# Designing a minibinder against a UPF0033 domain-containing protein

The target is a UPF0033 domain-containing protein.

Target sequence: MMSENKLMTHIELDLEQERCPMSLLLVKRAYKALGSNQTLTVRIIDSQSVRDCRSYLIKHKADVQCQQQGEVTVMTIVNKKDSEC

Starting binder: PNFSFHYPEDVAALSIRGLREMQRDAEEYIRDQLAGASPRVVERQLRRMRRFFRAAIARQAAQ

Backbone model:
């Protein structure tokens, strides 16, 4: 079992040039394809897009962490429920 | 509410099936965001969204 497990466990999505609803639609598509052991990292500048994506992801039981890097919000998303480890 | 639709590289990479699926998600989003708005406002936004996806599908089919 080599480094390919690492590639299968991490997916990145750059949405710095996107706004609502396109940003949300792309996040929805990526999250629907995300496995329970995979992490999705999304980069977003538009504040409305961040709010919409967080609301969608929390409603659908995602673990969402946001970090600010200048004007960019970096969302780290894991497909799991609150009670799962 | 100002909904933005444009043709970025991510949309250009989608198949026609992918575009139709995204269009269904966009309709759901618009109806959810405009819950409580007048039917005329909702219909106008749906028409604009549908026009965008028809054009996107047509561009993909012409490739």
């Amino acid at each position: 079992m080599m480094s390919e497990n690492k590639l299968m466990t991490h997916i990145e999505l750059d949405l710095e040039q996107e706004r609502c609803p396109m940003s949300l639609l792309l996040v929805k598509r990526a999250y629907k394809a995300l496995g329970s052991n995979q992490t999705l990292t999304v980069r977003i500048i538009d504040s409305q897009s961040v709010r919409d994506c967080r609301s969608y992801l929390i409603k659908h039981k995602a673990d969402v962490q946001c970090q600010q890097q200048g004007e960019v919000t970096v969302m780290t998303i894991v497909n799991k429920k609150d009670s799962e480890c | 509410p100002n909904f933005s639709f444009h043709y970025p590289e991510d949309v250009a990479a989608l198949s026609i099936r992918g575009l139709r699926e995204m269009q269904r998600d966009a309709e759901e989003y618009i109806r959810d965001q405009l819950a409580g708005a007048s039917p005329r406002v909702v219909e106008r936004q749906l028409r604009r969204m549908r026009r965008f996806f028809r054009a996107a599908i047509a561009r993909q089919a012409a490739q």

All structures and binding outcomes described here are computed predictions, and none has been measured.

## The binder's loops and second helix

The first design, F3→W + L14→A, gives a large predicted loss against the starting binder, its parent. In the parent, binder F3 rests on target P21 and binder L14 on target R29, both from loops. The edited binder cannot be placed reliably on the target. Tryptophan may be too bulky, or alanine too short to reach, but the pair does not separate these effects.

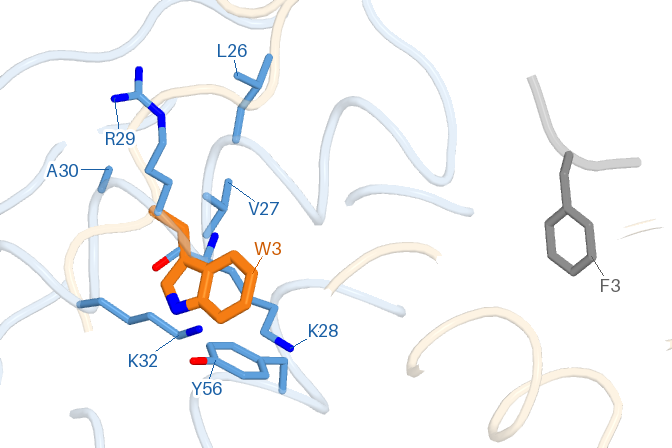
F3→W overlaid on the parent's pose near target L26, K28 and R29, with the old side chain gray, the new one orange and target residues blue. Dashes in these pictures mark polar contacts in a single prediction; the text follows the consensus of the predictions, so the two can differ.

D25→I + Y29→K, in the binder's second helix, is predicted to diminish binding greatly. In the parent, binder D25 forms salt bridges with target K28 and K32, while binder Y29 lies against target P21 and L24 and hydrogen-bonds to target D52. No dependable complex emerges after the edits. One removes a complementary charge and the other puts a charge beside nonpolar side chains, so either could be responsible.

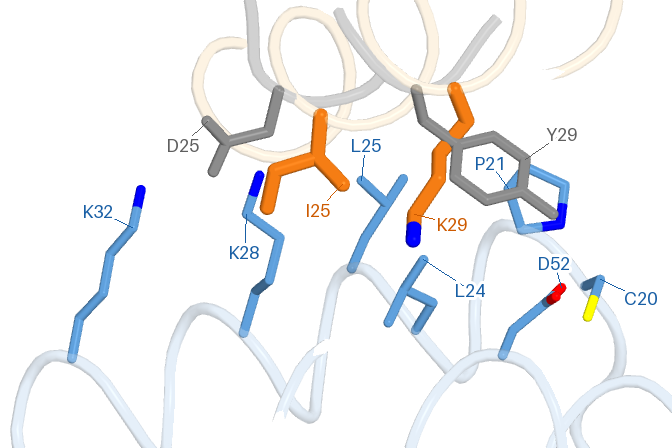
D25→I + Y29→K overlaid on the parent's pose, with target P21, L24, K28, K32 and D52.

With D25→L alone, the modelled interaction gets much weaker. Leucine is shaped much like aspartate but cannot form its salt bridges to target K28 and K32, and the binder's position becomes uncertain. These lysines appear to need an acidic partner.

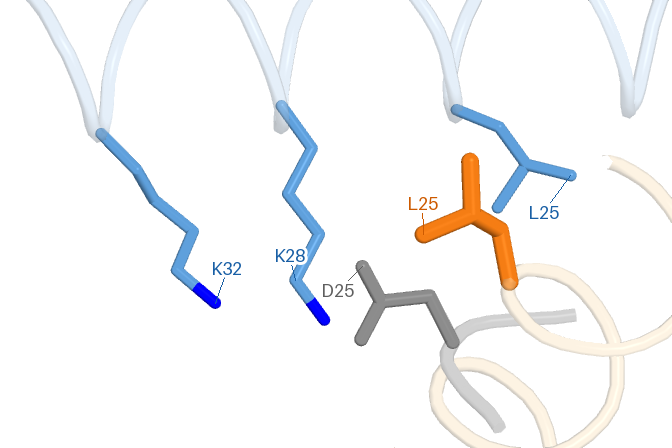
D25→L beside target L25, K28 and K32.

P8→S brings a large predicted gain, and this design becomes the parent. Binder P8, in the loop before the first helix, sits against target E18, whereas serine only grazes it. The contacts do not explain the gain. One possibility is that removing proline's backbone constraint lets the loop settle more comfortably.

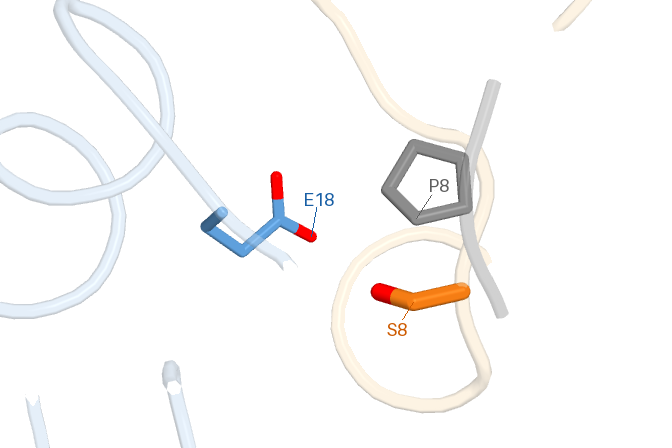
P8→S beside target E18.

D32→E, in the second helix, is predicted to be helpful and is carried forward with S8. The edit keeps the negative charge and lengthens the side chain by a methylene group. Neither residue makes lasting contact with the target, so the interface offers no direct explanation.

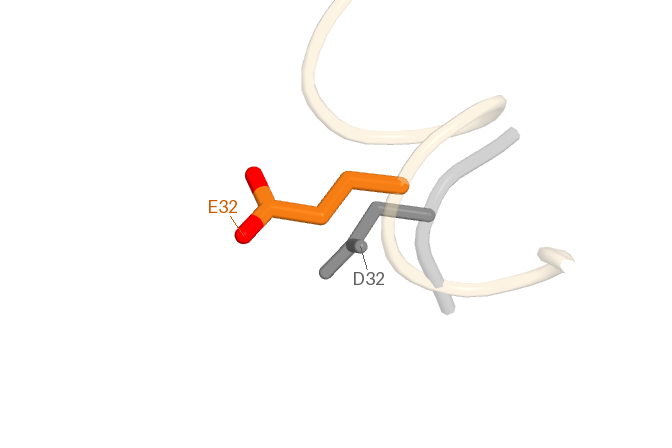
D32→E on the binder, with no target residue near enough to be drawn.

## Around target P21, M22 and K32

F5→L + Y29→W is predicted to be very harmful. Binder F5, in the N-terminal loop, covers target P21 and M22, while leucine only brushes that methionine. At binder position 29, tryptophan lies on target C20 and P21, without tyrosine's contact with target L24 or its hydrogen bond to target D52. Both edits disturb packing around the same proline, and this design alone cannot apportion the loss.

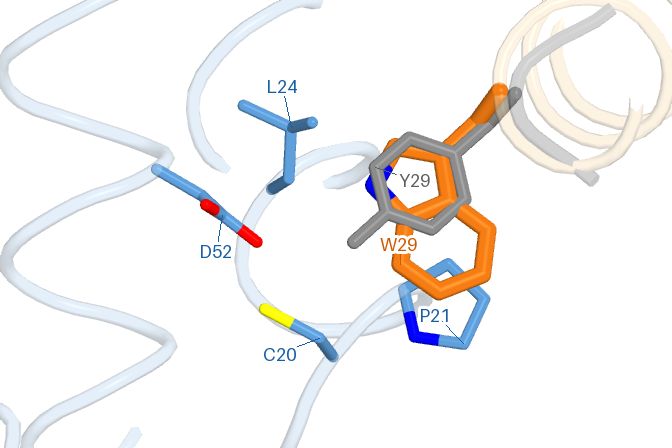
Y29→W among target C20, P21, L24 and D52.

The edit E21→D weakens the modelled interaction. From the second helix, binder E21 forms a salt bridge with target K32, but aspartate has no persistent partner. The hydrogen bond from binder H6 to target E18 also disappears. Since the charge is unchanged, shorter reach is the likely problem.

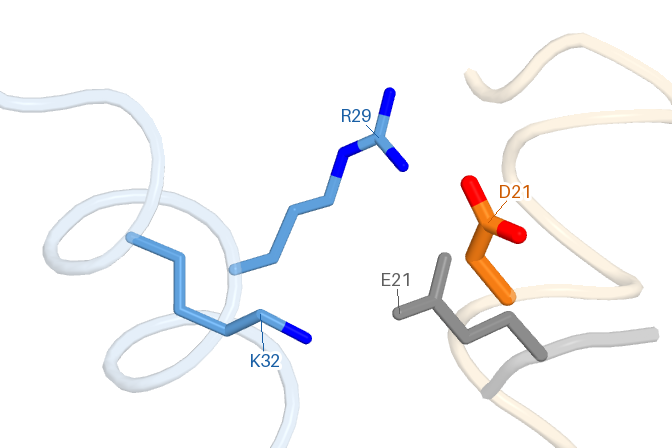
E21→D with target R29 and K32.

Y29→M is predicted to be harmless but no improvement, so the parent stays. Methionine keeps the packing against target P21 and L24 and gives up the hydrogen bond to target D52, which suggests that nonpolar contact is this position's main job.

Other contacts shift as well. Binder D25 gains a salt bridge to target K32, and binder D10 moves against the like-charged target E18. Binder S4 loses its hold on target R19 and C20, and binder H6 its hydrogen bond to target E18. The even outcome may therefore conceal offsetting changes.

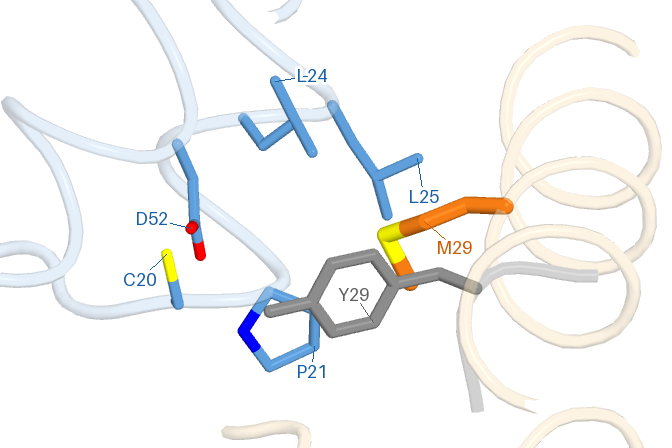
Y29→M among target C20, P21, L24, L25 and D52.

Predicted binding is about the same with F52→K, which is not kept. Binder F52 reaches from the third helix to target M22, whereas lysine makes no stable contact. Binder F5 leaves target P21 and binder V11 leaves target M22, while binder D25, Y29 and M49 pick up target L25, C20 and P21, respectively. This repacking may compensate for the missing ring.

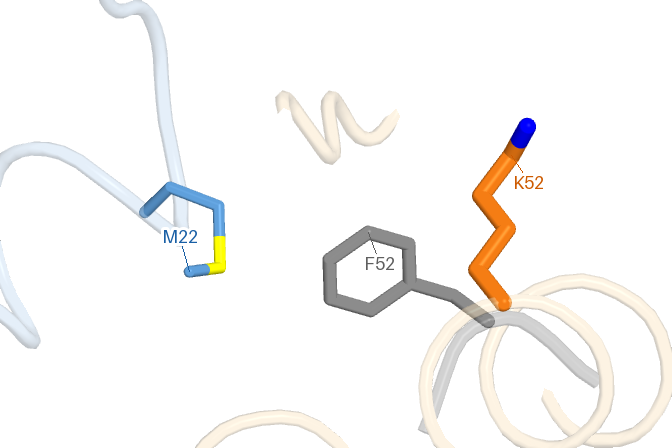
F52→K beside target M22.

Y29→F yields neither a predicted gain nor a loss, and the parent retains tyrosine. Phenylalanine still lies against target P21 and L24 but lacks the hydroxyl that bonds to target D52. Contacts elsewhere shift much as they do with methionine, and binder A26 settles onto target L25. Together, these two designs suggest that the hydrogen bond is dispensable as long as the nonpolar packing survives.

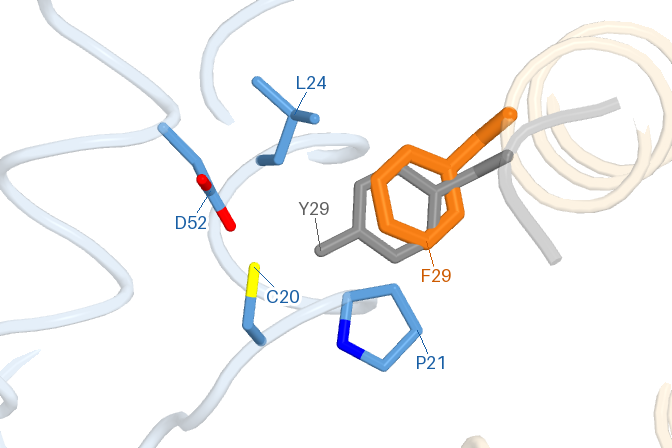
Y29→F among target C20, P21, L24 and D52.

For F5→K, the result is a large predicted loss. The parent's ring covers target P21 and M22, and with lysine there the model finds no convincing bound arrangement. A flexible, charged side chain is probably a poor match for this nonpolar patch. Notice that the same substitution is tolerated at binder position 52: two phenylalanines touching the same target residue need not matter equally.

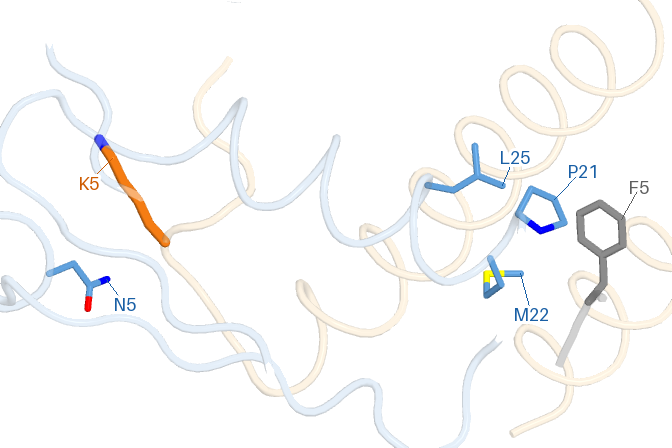
F5→K overlaid on the parent's pose, with target P21, M22 and L25.

## Along the target helix, from P21 to R29

M22→D, in the binder's second helix, is predicted to diminish binding sharply. The parent's methionine nestles against target L25 and L26, while the aspartate design has no well-defined placement. Burying a carboxylate against leucines would strip away its water without supplying an opposite charge, which plausibly accounts for the loss.

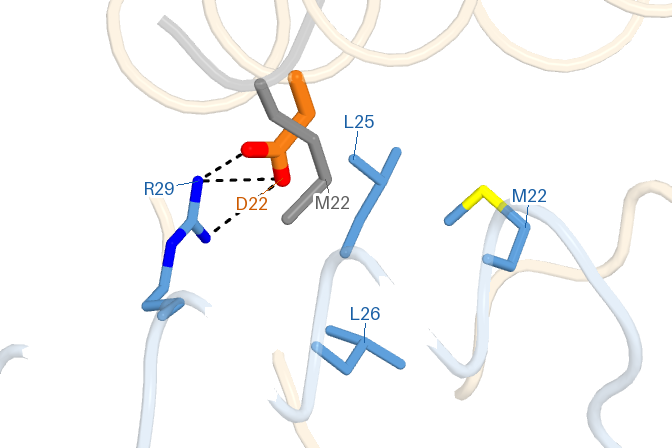
Binder M22→D with target M22, L25, L26 and R29.

F5→L on its own is predicted to be harmful. Leucine loses the ring's contact with target P21 and only skims target M22. Binder H6 no longer leans on target E18, nor binder M22 on target L26, although binder A26 and Y29 gain packing. Being hydrophobic is apparently not enough here, and the ring's breadth seems to matter. The loss is smaller than for F5→L + Y29→W on the same parent, implying that tryptophan adds a cost in that pair.

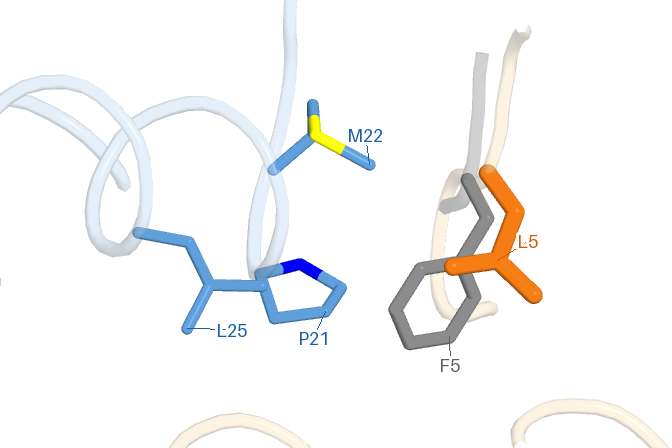
F5→L beside target P21, M22 and L25.

With binder M22→H, the modelled interaction becomes far weaker. Histidine stays on target L25 but exchanges target L26 for R29. Its rigid, polar ring probably covers the leucines less well than a pliable, nonpolar methionine.

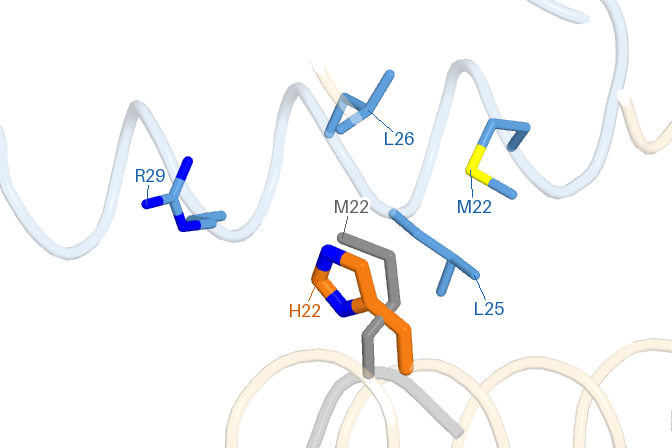
Binder M22→H with target M22, L25, L26 and R29.

Binder M22→F produces a predicted loss. Phenylalanine keeps target L25 and L26 and also reaches target M22 and R29, so touching more of the target does not guarantee a better design. Its nonpolar character may explain why it costs less than aspartate or histidine, while its stiff ring may fit less well than methionine.

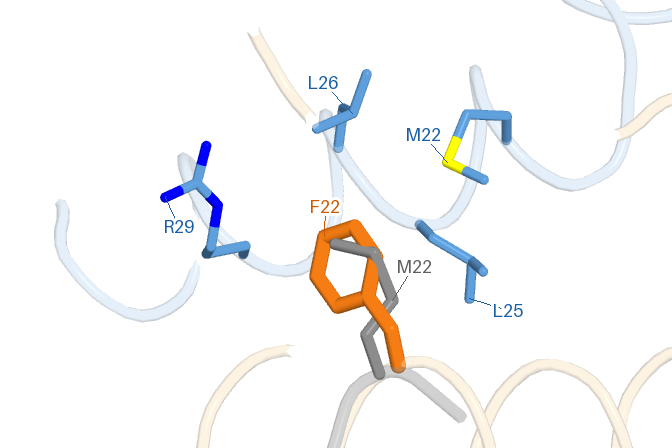
Binder M22→F with target M22, L25, L26 and R29.

D10→Y + A26→Y is predicted to be strongly harmful. In the first helix, binder Y10 keeps aspartate's contact with target L26, extends over target L13, D14 and L15, and hydrogen-bonds to the backbone of that D14. In the second helix, binder A26 scarcely reaches target L25, whereas tyrosine spreads across target P21, M22 and L25.

Meanwhile, binder F5 loses both target P21 and M22, and binder H6 stops packing against target E18. The added bulk seems to displace the N-terminal loop, although neither edit is tested alone.

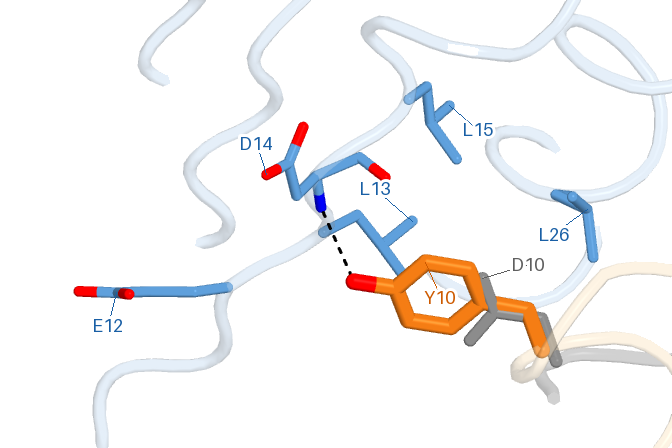
D10→Y with target L13, D14, L15 and L26.

Binder M22→W is predicted to diminish binding. Like phenylalanine, tryptophan adds target M22 and R29 to the leucines that methionine already touches. Binder D10 also gains a salt bridge to target R29, and binder Y29 a contact with target C20, yet the parent remains ahead. Again, a flexible nonpolar chain appears to suit this site better than a large ring.

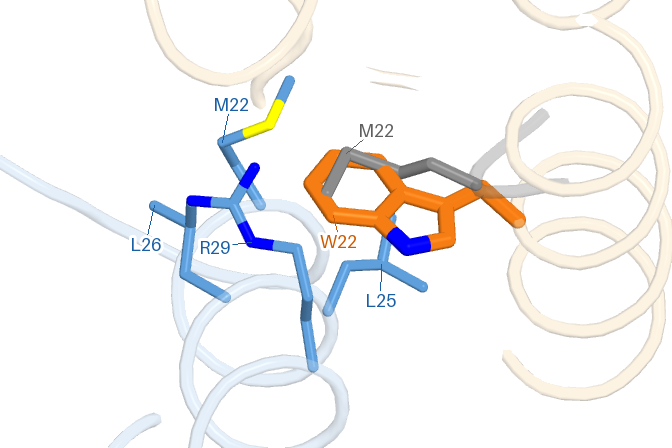
Binder M22→W with target M22, L25, L26 and R29.

## Around target E18 and R29

H6→R + G18→E is predicted to boost binding, and both edits are kept. In the N-terminal loop, binder H6 touches and hydrogen-bonds to target E18. Arginine keeps that packing, forms a salt bridge with the glutamate, and also lies against and hydrogen-bonds to target Q17.

In the second helix, binder G18 has no regular target partner, while the new glutamate runs alongside target R29 and forms a salt bridge with it. Each edit supplies a charge opposite to its target neighbor, a plausible source of the gain, but their separate contributions are unknown.

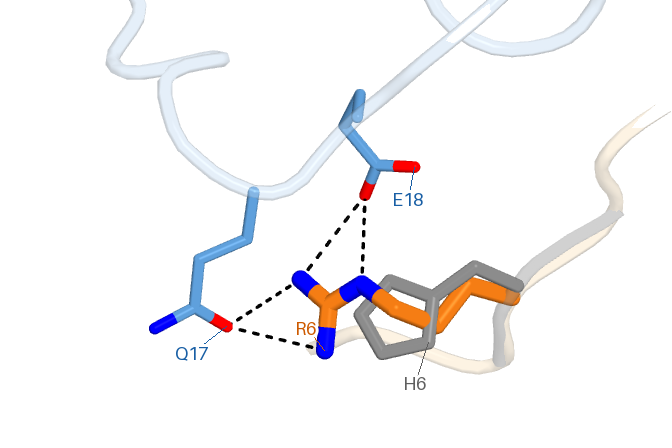
H6→R beside target Q17 and E18.

## The whole interface

The best design overall carries H6→R + P8→S + G18→E + D32→E. It shows a large predicted gain over the starting binder, and its interface is modelled with confidence.

Final binder: PNFSFRYSEDVAALSIRELREMQRDAEEYIREQLAGASPRVVERQLRRMRRFFRAAIARQAAQ

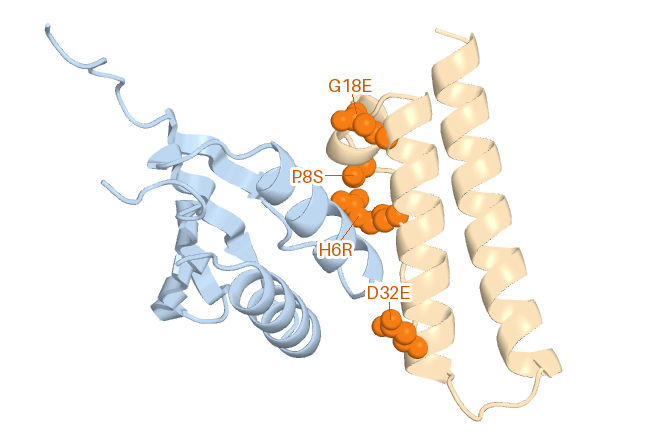
The final complex, with the target pale blue, the binder pale orange and side chains that differ from the start shown as orange spheres.

The predictions favor a binder that covers the target's nonpolar helix face, P21, M22, L24, L25 and L26, with side chains of fitting size. Among the residues tried, that means phenylalanine at binder position 5 and methionine at 22. Binder position 29 accepts tyrosine, phenylalanine or methionine, all of which reach target P21 and L24, while binder F52 appears replaceable.

Around this patch, the predictions favor complementary charges with enough reach: binder D25 facing target K28, binder E21 near target K32 and, as a pair, binder R6 and E18 facing target E18 and R29, respectively. They also prefer serine to proline at binder position 8 and glutamate to aspartate at 32, for reasons the contacts do not reveal.

The changes to avoid in the binder, by the same predictions, are lysine or leucine at position 5, polar or aromatic residues at 22, a nonpolar residue at 25, a shorter acid at 21, and added bulk that wins new contacts while pushing F5 off the target.